User: The target is a peptidase S26 domain-containing protein.

Target sequence: MFGFSTVVVSGNSMSPAYNQGDFLLIRSLSGQRHTFSIGQVYLVQDPNREGVKLLKRLKESRMEHGIIRYWVEGDSKESNDSRSWGWLEGDKFVGKVLLRYRKG

Starting antibody Fv: VH: QVQLVQSGAEVKKPGSSVKVSCKASGGTSNNYFIHWVRQAPGQGLEWMGIINIKYGGAYYNQRFKGRVTITADESTSTAYMELSSLRSEDTAVYYCARFGLGPRASDALDVWGQGTLVTVSS VL: DIVMTQTPLSLSVTPGQPASISCRSSQSLVESDDASDLHWYLQKPGQSPQLLIYEGSNRFSGVPDRFSGSGSGTDFTLKISRVEAEDVGVYYCMQLDETPFTFGQGTKLEIK

Predicted starting complex, target first:
């Protein structure tokens, strides 16, 4: 997919790496995903709030019964992420942060 | 149709600066990115950085950070790339390009400027 | 940085014969349903680069069907089923998966 988009950061879950008001270039992710990189920041679907997308860092992947599961965390200690949600499947990953082109 | 027109060729002395312009025309939106890519004589392509025309703000290939400044003027749909402290190895054709950027895959676009030759010689 | 390695660096082909160019990335590129952030460009002599193949296998508008792209992960191939005189130039692969965006070294295609 040649699709890119821009996102303006809302909230502080990825502070200090990304702060509220930062403009990010996002590689859109769609369909079945096969590879995600540990340490990269992704736009993920909130598993508990339909239509809500959050920035999280991929910390760990694990194979369980033939399915890859992913553990994501915000950089902030107060982030609501896998520490309360548990493991996510790949279909929750909807974008990859490529760069910040403007600071908030 | 979208077109990118660059400023003309320049001859510069070592230690000076050059500023290349890239004017976009034919489009209806200013919310897009311009990439800068250079090519030394007989060499490959090297990505230098990117800017959003509408919102401004640039991101640089770390190799050029500190010597390159990329700016934009939304009112004229023009991007600029300035390279300072020029050396002979900066002799190259400098391209601006708008490629692979759209909100959806169906919006694929590939438009390059004609290139600007910058020659750095004593 | 993702390093893109092309082979061969130079290729001399008799008109009408096939050609094949390989591009290998130093890490796996992002994929979605046969799509990859791997793109192929042709720079004809004296011209700006022009897109041939985007996302691994999709021909860009106006590109003849003798050009095809394939591969996934780290290994990608551009094929020309029958080389014509207008195909001369330097072919580059490019990744848009991770900054800095990077190109392969280029493969110069010449007619024998």
């Amino acid at each position: 997919m040649f699709g890119f988009s821009t996102v303006v950061v809302s909230g502080n879950s990825m502070s200090p790496a990304y702060n509220q008001g930062d403009f990010l270039l996002i590689r859109s992710l769609s369909g079945q995903r096969h590879t995600f990189s540990i340490g990269q920041v992704y736009l993920v679907q909130d598993p508990n709030r339909e239509g809500v997308k959050l920035l999280k860092r991929l910390k760990e992947s694990r194979m369980e019964h033939g399915i890859i599961r992913y553990w994501v965390e915000g950089d902030s200690k107060e982030s609501n992420d896998s520490r309360s949600w548990g493991w996510l499947e790949g279909d929750k990953f909807v974008g990859k942060v490529l760069l910040r082109y403007r600071k908030g | 149709q979208v077109q990118l027109v660059q400023s003309g060729a320049e001859v510069k002395k070592p230690g000076s600066s050059v500023k290349v312009s890239c004017k976009a025309s034919g489009g209806t939106s200013n919310n897009y990115f311009i990439h800068w890519v250079r090519q030394a004589p007989g060499q490959g392509l090297e990505w230098m950085g990117i800017i959003n025309i509408k919102y401004g703000g640039a991101y640089y290939n770390q190799r050029f950070k500190g010597r390159v400044t990329i700016t934009a003027d939304e009112s004229t749909s023009t991007a600029y790339m300035e390279l300072s402290s020029l050396r002979s190895e900066d002799t190259a054709v400098y391209y601006c390009a708008r490629f692979g950027l759209g909100p959806r895959a169906s919006d694929a676009l590939d438009v390059w400027g004609q290139g600007t030759l910058v020659t750095v010689s004593s | 940085d993702i390093v893109m390695t092309q082979t061969p660096l130079s290729l001399s082909v008799t008109p009408g014969q096939p050609a094949s160019i390989s591009c290998r990335s130093s890490q796996s590129l992002v994929e979605s349903d046969d799509a990859s952030d791997l793109h192929w460009y042709l720079q004809k002599p004296g011209q700006s680069p022009q897109l041939l193949i985007y996302e691994g296998s999709n021909r860009f508008s106006g590109v003849p069907d003798r050009f095809s792209g394939s591969g996934s992960g780290t290994d990608f191939t551009l094929k020309i089923s029958r080389v014509e005189a207008e195909d001369v130039g330097v072919y580059y692969c490019m990744q848009l998966d991770e900054t800095p965006f990077t190109f392969g070294q280029g493969t110069k295609l010449e007619i024998k």

All structures and binding outcomes here are a model's predictions, computed rather than measured.

Numbering each chain sequentially, with H: for heavy, L: for light and no prefix for the target, what does L:E31L do?

Advisor: It is predicted to bind far better than the start and becomes the incumbent. The glutamate in CDR-L1 only grazes R33 and H34, whereas leucine lies against F2 and R27 and hydrogen-bonds to H34 through its backbone. A nonpolar side chain plausibly suits the F2 ring. The pose also shifts: H:F99 reaches F4 and L25, H:D107 forms a salt bridge with R27, and L:H39 and L:L51 leave F2.

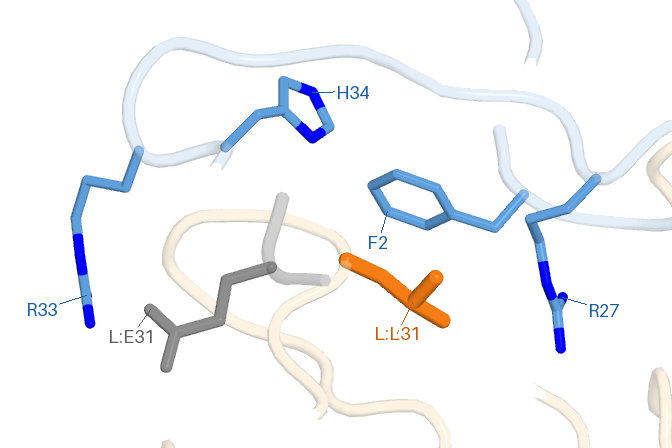
L:E31L, with the old side chain gray, the new one orange, and target residues F2, R27, R33 and H34 blue. Only one of the repeated predictions is pictured each time, with dashes for its possible hydrogen bonds; the text follows the consensus of the predictions, so the two can differ.

User: What about H:D107S, in CDR-H3?

Advisor: Predicted binding is about the same, so the incumbent stays. Aspartate touches F4 and pairs with R27, while serine only brushes F2, F4 and R27. That salt bridge seems dispensable here.

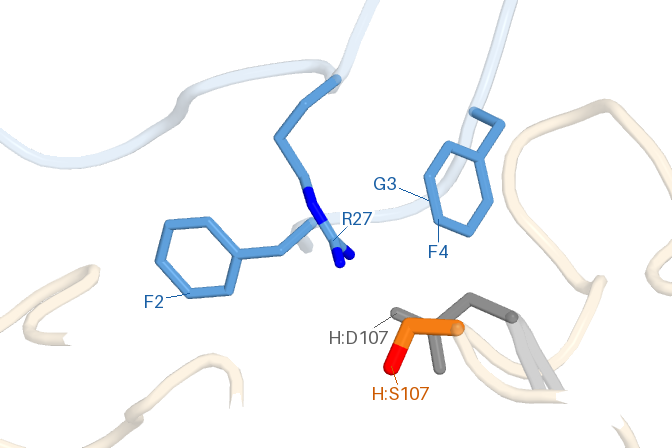
H:D107S beside target residues F2, G3, F4 and R27.

User: And H:Y59R/H:L101H?

Advisor: This variant is far less likely to bind, by the model. In the incumbent, H:Y59 of CDR-H2 rests on target L99, and H:L101 of CDR-H3 on F4 and S5. More polar side chains may suit these largely hydrophobic spots poorly, but the model cannot place the variant reliably, and neither mutation can be blamed alone.

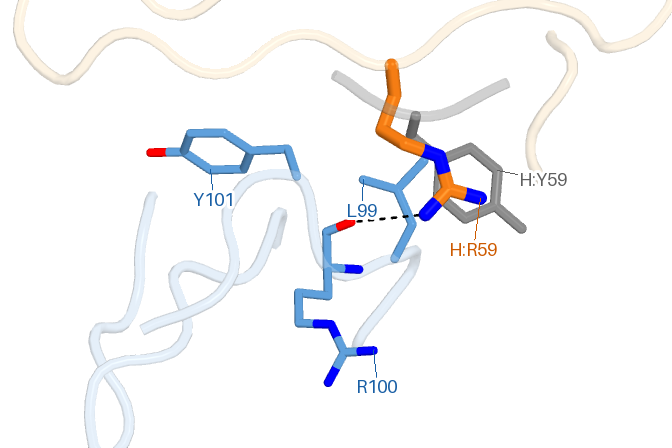
H:Y59R near target residues L99, R100 and Y101.

User: How does H:S106V fare?

Advisor: It is predicted to bind better and is carried forward. Neither serine nor valine at this CDR-H3 position keeps a steady hold on the target, and L:D33 loses contact with R33. The contacts do not explain the gain.

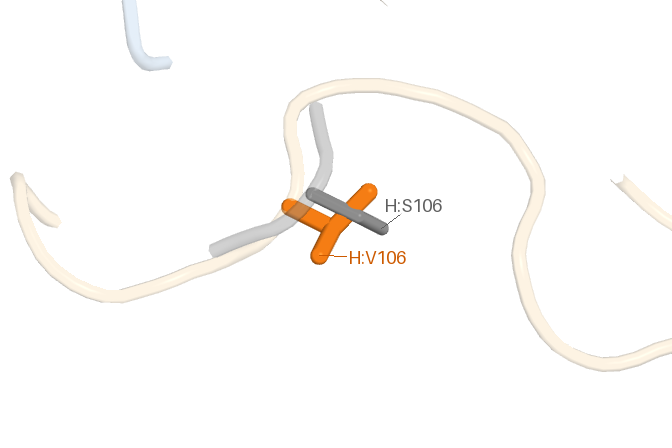
H:S106V, with no target residue near enough to draw.

User: What happens with H:L101P?

Advisor: The model makes it less likely to bind than the incumbent. Leucine contacts F4 and T6, but proline has no lasting contact, and the backbone hydrogen bond from neighboring H:G102 to F4 disappears. Proline's constrained ring probably both shortens the reach and distorts the loop.

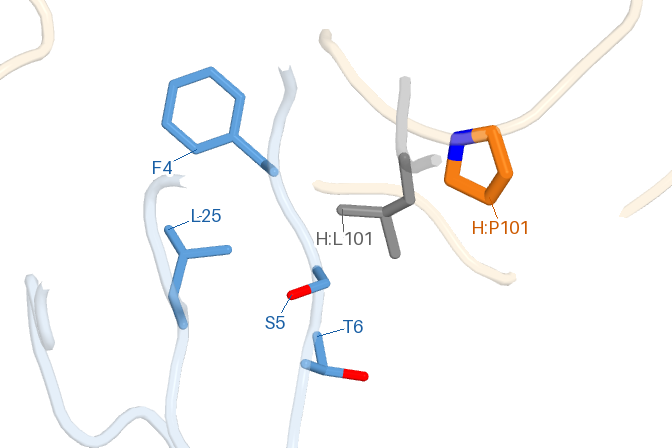
H:L101P with target residues F4, S5, T6 and L25.

User: And L:D97E, in CDR-L3?

Advisor: The variant is about as likely to bind, by the model, and is not kept. Both acids make a salt bridge and a backbone hydrogen bond with K96, so the extra length appears to be tolerated.

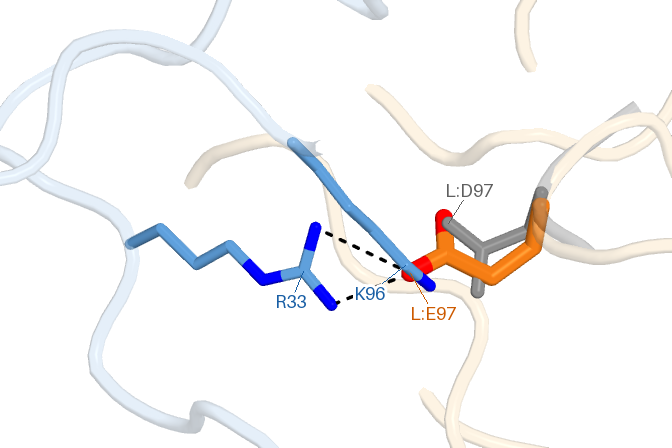
L:D97E with target residues R33 and K96.

User: What about its neighbor, L:L96Y?

Advisor: That is predicted to bind worse. Leucine and tyrosine both sit against F4, so the contacts give no clear reason. The larger ring with its hydroxyl may fit less comfortably.

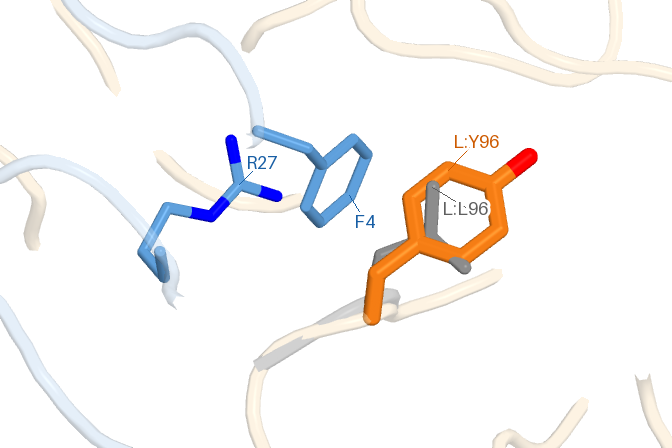
L:L96Y beside target residues F4 and R27.

User: What does H:Y55W do in CDR-H2?

Advisor: It leaves predicted binding essentially level, and tyrosine stays. Either ring meets F23, and the backbone hydrogen bond to R102 persists. New contacts elsewhere, H:D107 with F2 and L:F101 with L98, bring no evident benefit.

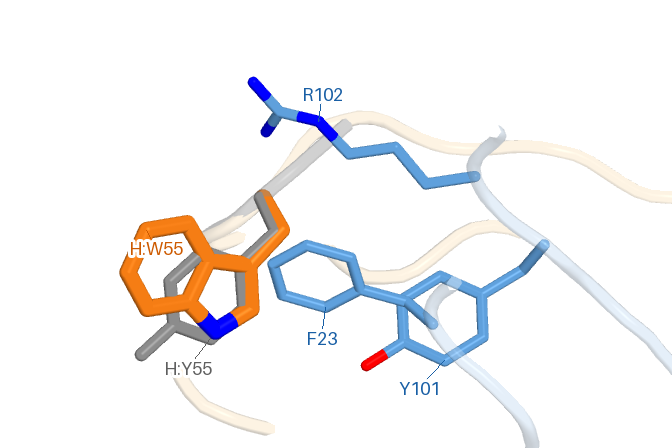
H:Y55W with target residues F23, Y101 and R102.

User: How about H:L101I?

Advisor: Binding is predicted to be worse. Leucine reaches both F4 and T6, while isoleucine keeps only F4. The two are equally large and similarly hydrophobic, so shape probably matters: isoleucine branches closer to the backbone.

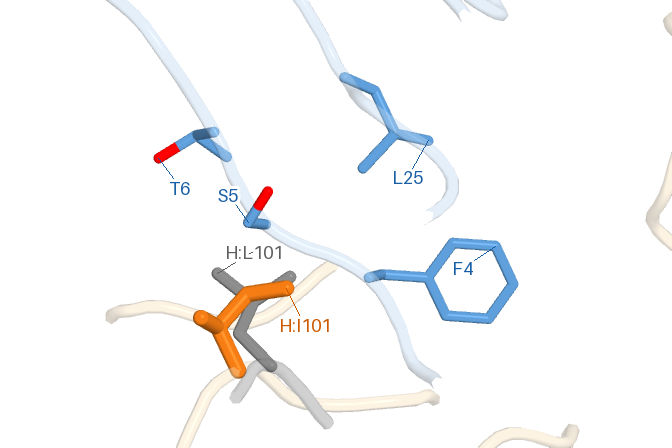
H:L101I near target residues F4, S5, T6 and L25.

User: And H:F99L/L:V30E?

Advisor: The pair is more likely to bind, by the model, and both mutations join the incumbent. In CDR-L1, valine hardly reaches R33. Glutamate lies along R33, H34 and T35, hydrogen-bonding to the backbones of H34 and T35, to the T35 side chain and, through its own backbone, to R33. Nearby, L:S32 gains contact with Q32 and L:D33 bonds to H34. In CDR-H3, H:L99 keeps the phenylalanine's contact with F4 but gives up L25. The polar network is an appealing explanation, though neither mutation is tested alone.

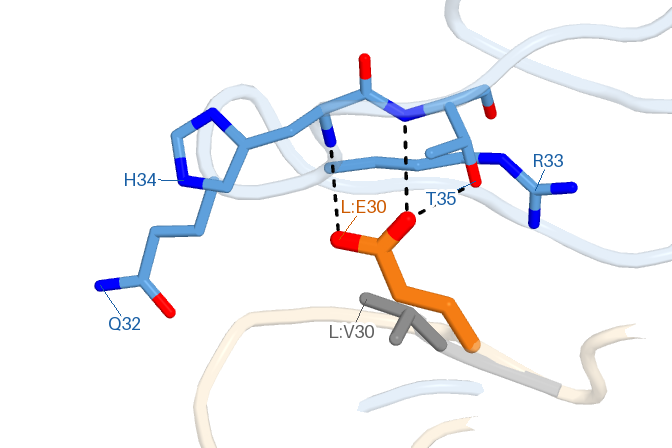
L:V30E beside target residues Q32, R33, H34 and T35.

User: What comes of H:G57F?

Advisor: It is predicted to bind far worse. The CDR-H2 glycine only skims Y101 and R102. Phenylalanine presses against both, but the backbone hydrogen bonds from H:Y55 to R102 and from H:A58 to Y101 are lost. The ring may push the loop off this target strand, or the loop may need glycine's flexibility.

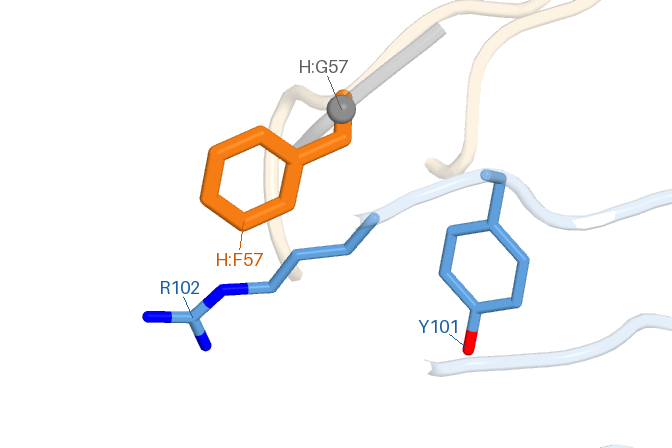
H:G57F with target residues Y101 and R102.

User: And H:D107W?

Advisor: By the model, this is far less likely to bind. Aspartate contacts F2 and F4 and pairs with R27. Tryptophan covers F2, G3 and F4 but leaves R27, which pairs with L:E55, while H:L101 loses S5 and L:E55 loses F2. Since serine is tolerated in an earlier incumbent, bulk is a likelier cause than the missing charge.

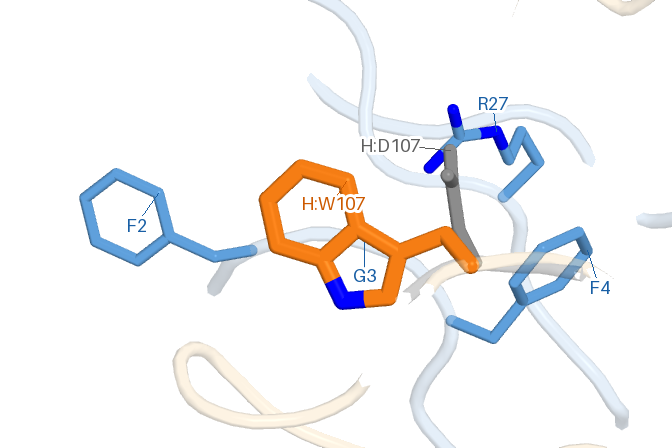
H:D107W among target residues F2, G3, F4 and R27.

User: What about H:A58Q?

Advisor: Predicted binding hardly moves, so the incumbent stands. Both residues bond to Y101 backbone to backbone, an interaction that need not depend on the side chain.

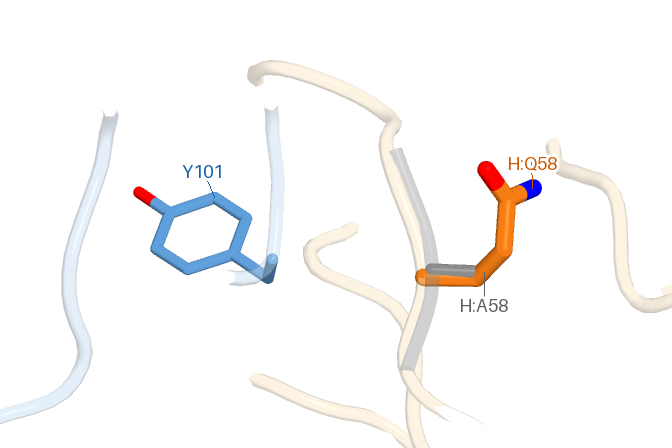
H:A58Q beside target residue Y101.

User: How does H:N52W/L:E30N compare?

Advisor: It is predicted to bind far worse. In CDR-H2, tryptophan retains the contact with Y101 and adds T6. In CDR-L1, the shorter, neutral asparagine replaces glutamate's network with just a backbone hydrogen bond to H34, and L:D33 lets go of H34. Either that loss or the tryptophan's bulk could be responsible.

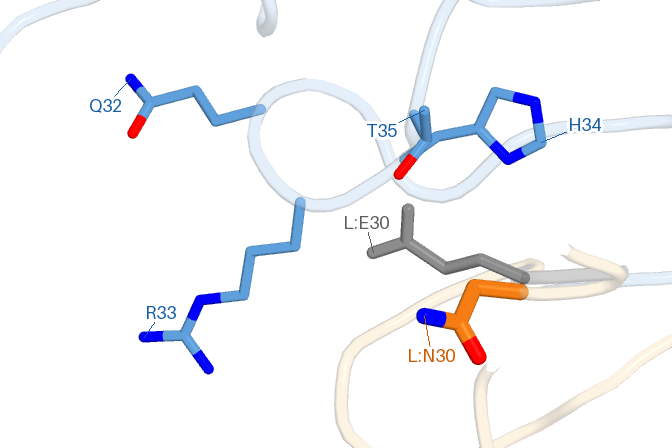
L:E30N with target residues Q32, R33, H34 and T35.

User: And L:S32F/L:T99D?

Advisor: The model rates this pair far less likely to bind. L:F32 touches S30 in place of serine's partners F2 and Q32, and L:E30 loses hydrogen bonds to H34 and T35. In CDR-L3, threonine leans on target L99, whereas aspartate scarcely meets L98 or L99. This variant alone cannot separate the two effects.

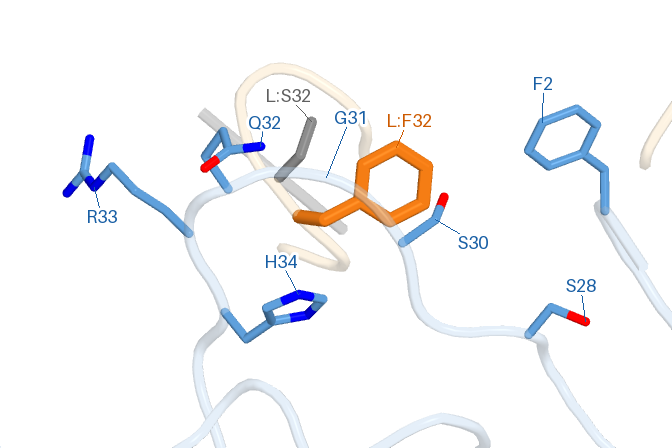
L:S32F near target residues F2, S30, Q32 and H34.

User: What does L:T99V do?

Advisor: It is predicted to bind about as well as the incumbent, which is retained. Valine has nearly threonine's shape and keeps the contact with target L99, suggesting the hydroxyl is unnecessary.

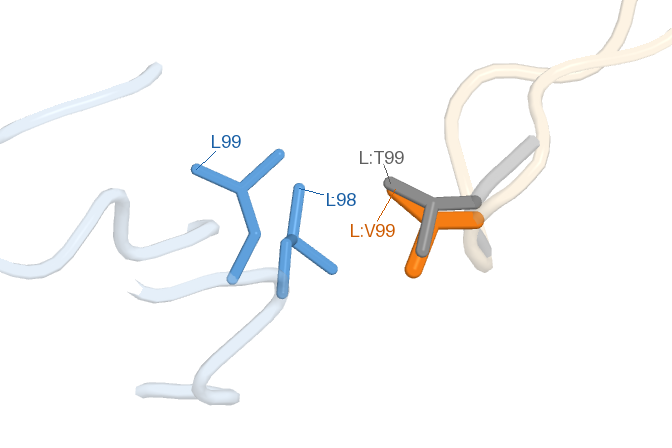
L:T99V beside target residues L98 and L99.

User: And L:S32F by itself?

Advisor: Alone, it is predicted to bind worse. The ring again trades F2 and Q32 for S30, and L:E30 loses its bonds to the backbones of H34 and T35, so bulk seems to rearrange CDR-L1. The drop is smaller than with L:S32F/L:T99D, which suggests that an aspartate beside the target's leucines adds its own penalty.

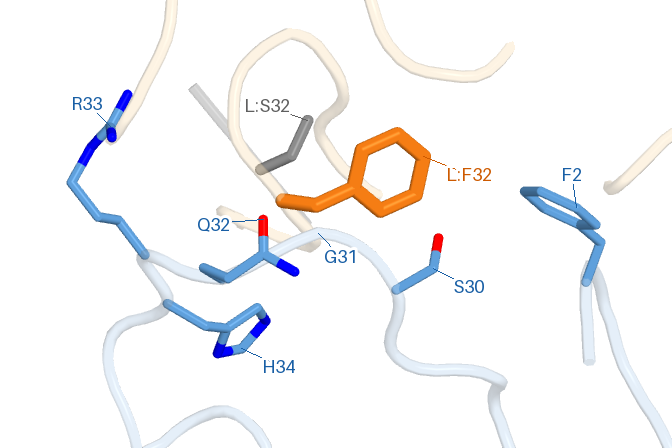
L:S32F with target residues F2, S30, Q32, R33 and H34.

User: What about H:L101Y/H:D107I?

Advisor: This combination is far less likely to bind, by the model. Tyrosine keeps leucine's contacts with F4 and S5, while isoleucine touches F2, G3 and F4 without aspartate's salt bridge to R27. The backbone bond between H:G102 and F4 also breaks. Larger side chains may displace CDR-H3, but their shares of the loss are unknown.

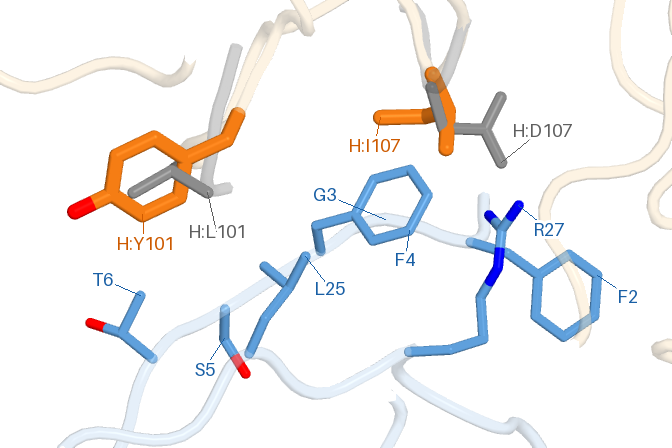
H:L101Y/H:D107I with target residues F2, G3, F4, S5 and R27.

User: Which design comes out best overall?

Advisor: The incumbent carrying H:F99L/H:S106V/L:V30E/L:E31L. It is predicted to bind far better than the start, with a confidently modelled interface.

Its sequence: VH: QVQLVQSGAEVKKPGSSVKVSCKASGGTSNNYFIHWVRQAPGQGLEWMGIINIKYGGAYYNQRFKGRVTITADESTSTAYMELSSLRSEDTAVYYCARLGLGPRAVDALDVWGQGTLVTVSS VL: DIVMTQTPLSLSVTPGQPASISCRSSQSLELSDDASDLHWYLQKPGQSPQLLIYEGSNRFSGVPDRFSGSGSGTDFTLKISRVEAEDVGVYYCMQLDETPFTFGQGTKLEIK

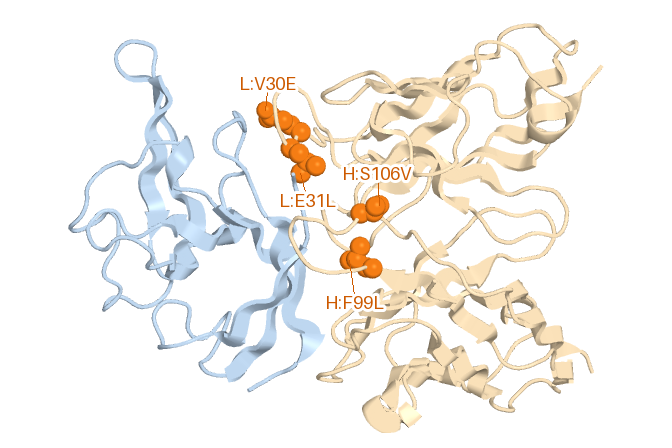
The final complex, with the target pale blue, the binder pale orange and side chains that differ from the start as orange spheres.

User: What does this target want from a binder?

Advisor: The predictions favor moderately sized hydrophobic side chains around F2 and F4, namely the leucines L:L31, L:L96 and H:L101. They also favor H:V106, for reasons the contacts leave open. Along the target loop from Q32 to T35, the preferred arrangement is a hydrogen-bonding glutamate, L:E30, with small L:S32 nearby, although the glutamate's benefit is seen only together with H:F99L.

Backbone bonds from H:G102 to F4, H:A58 to Y101 and H:Y55 to R102 appear worth preserving. The model accepts tyrosine or tryptophan at H:55 against F23, either acid at L:97 opposite K96, threonine or valine at L:99 against target L99, and aspartate or serine at H:107.

The predictions argue against large aromatics at H:57, H:107, L:32 and L:96, proline or isoleucine at H:101, and probably aspartate at L:99. Added side-chain contact seems a poor trade when it disturbs the neighboring hydrogen bonds.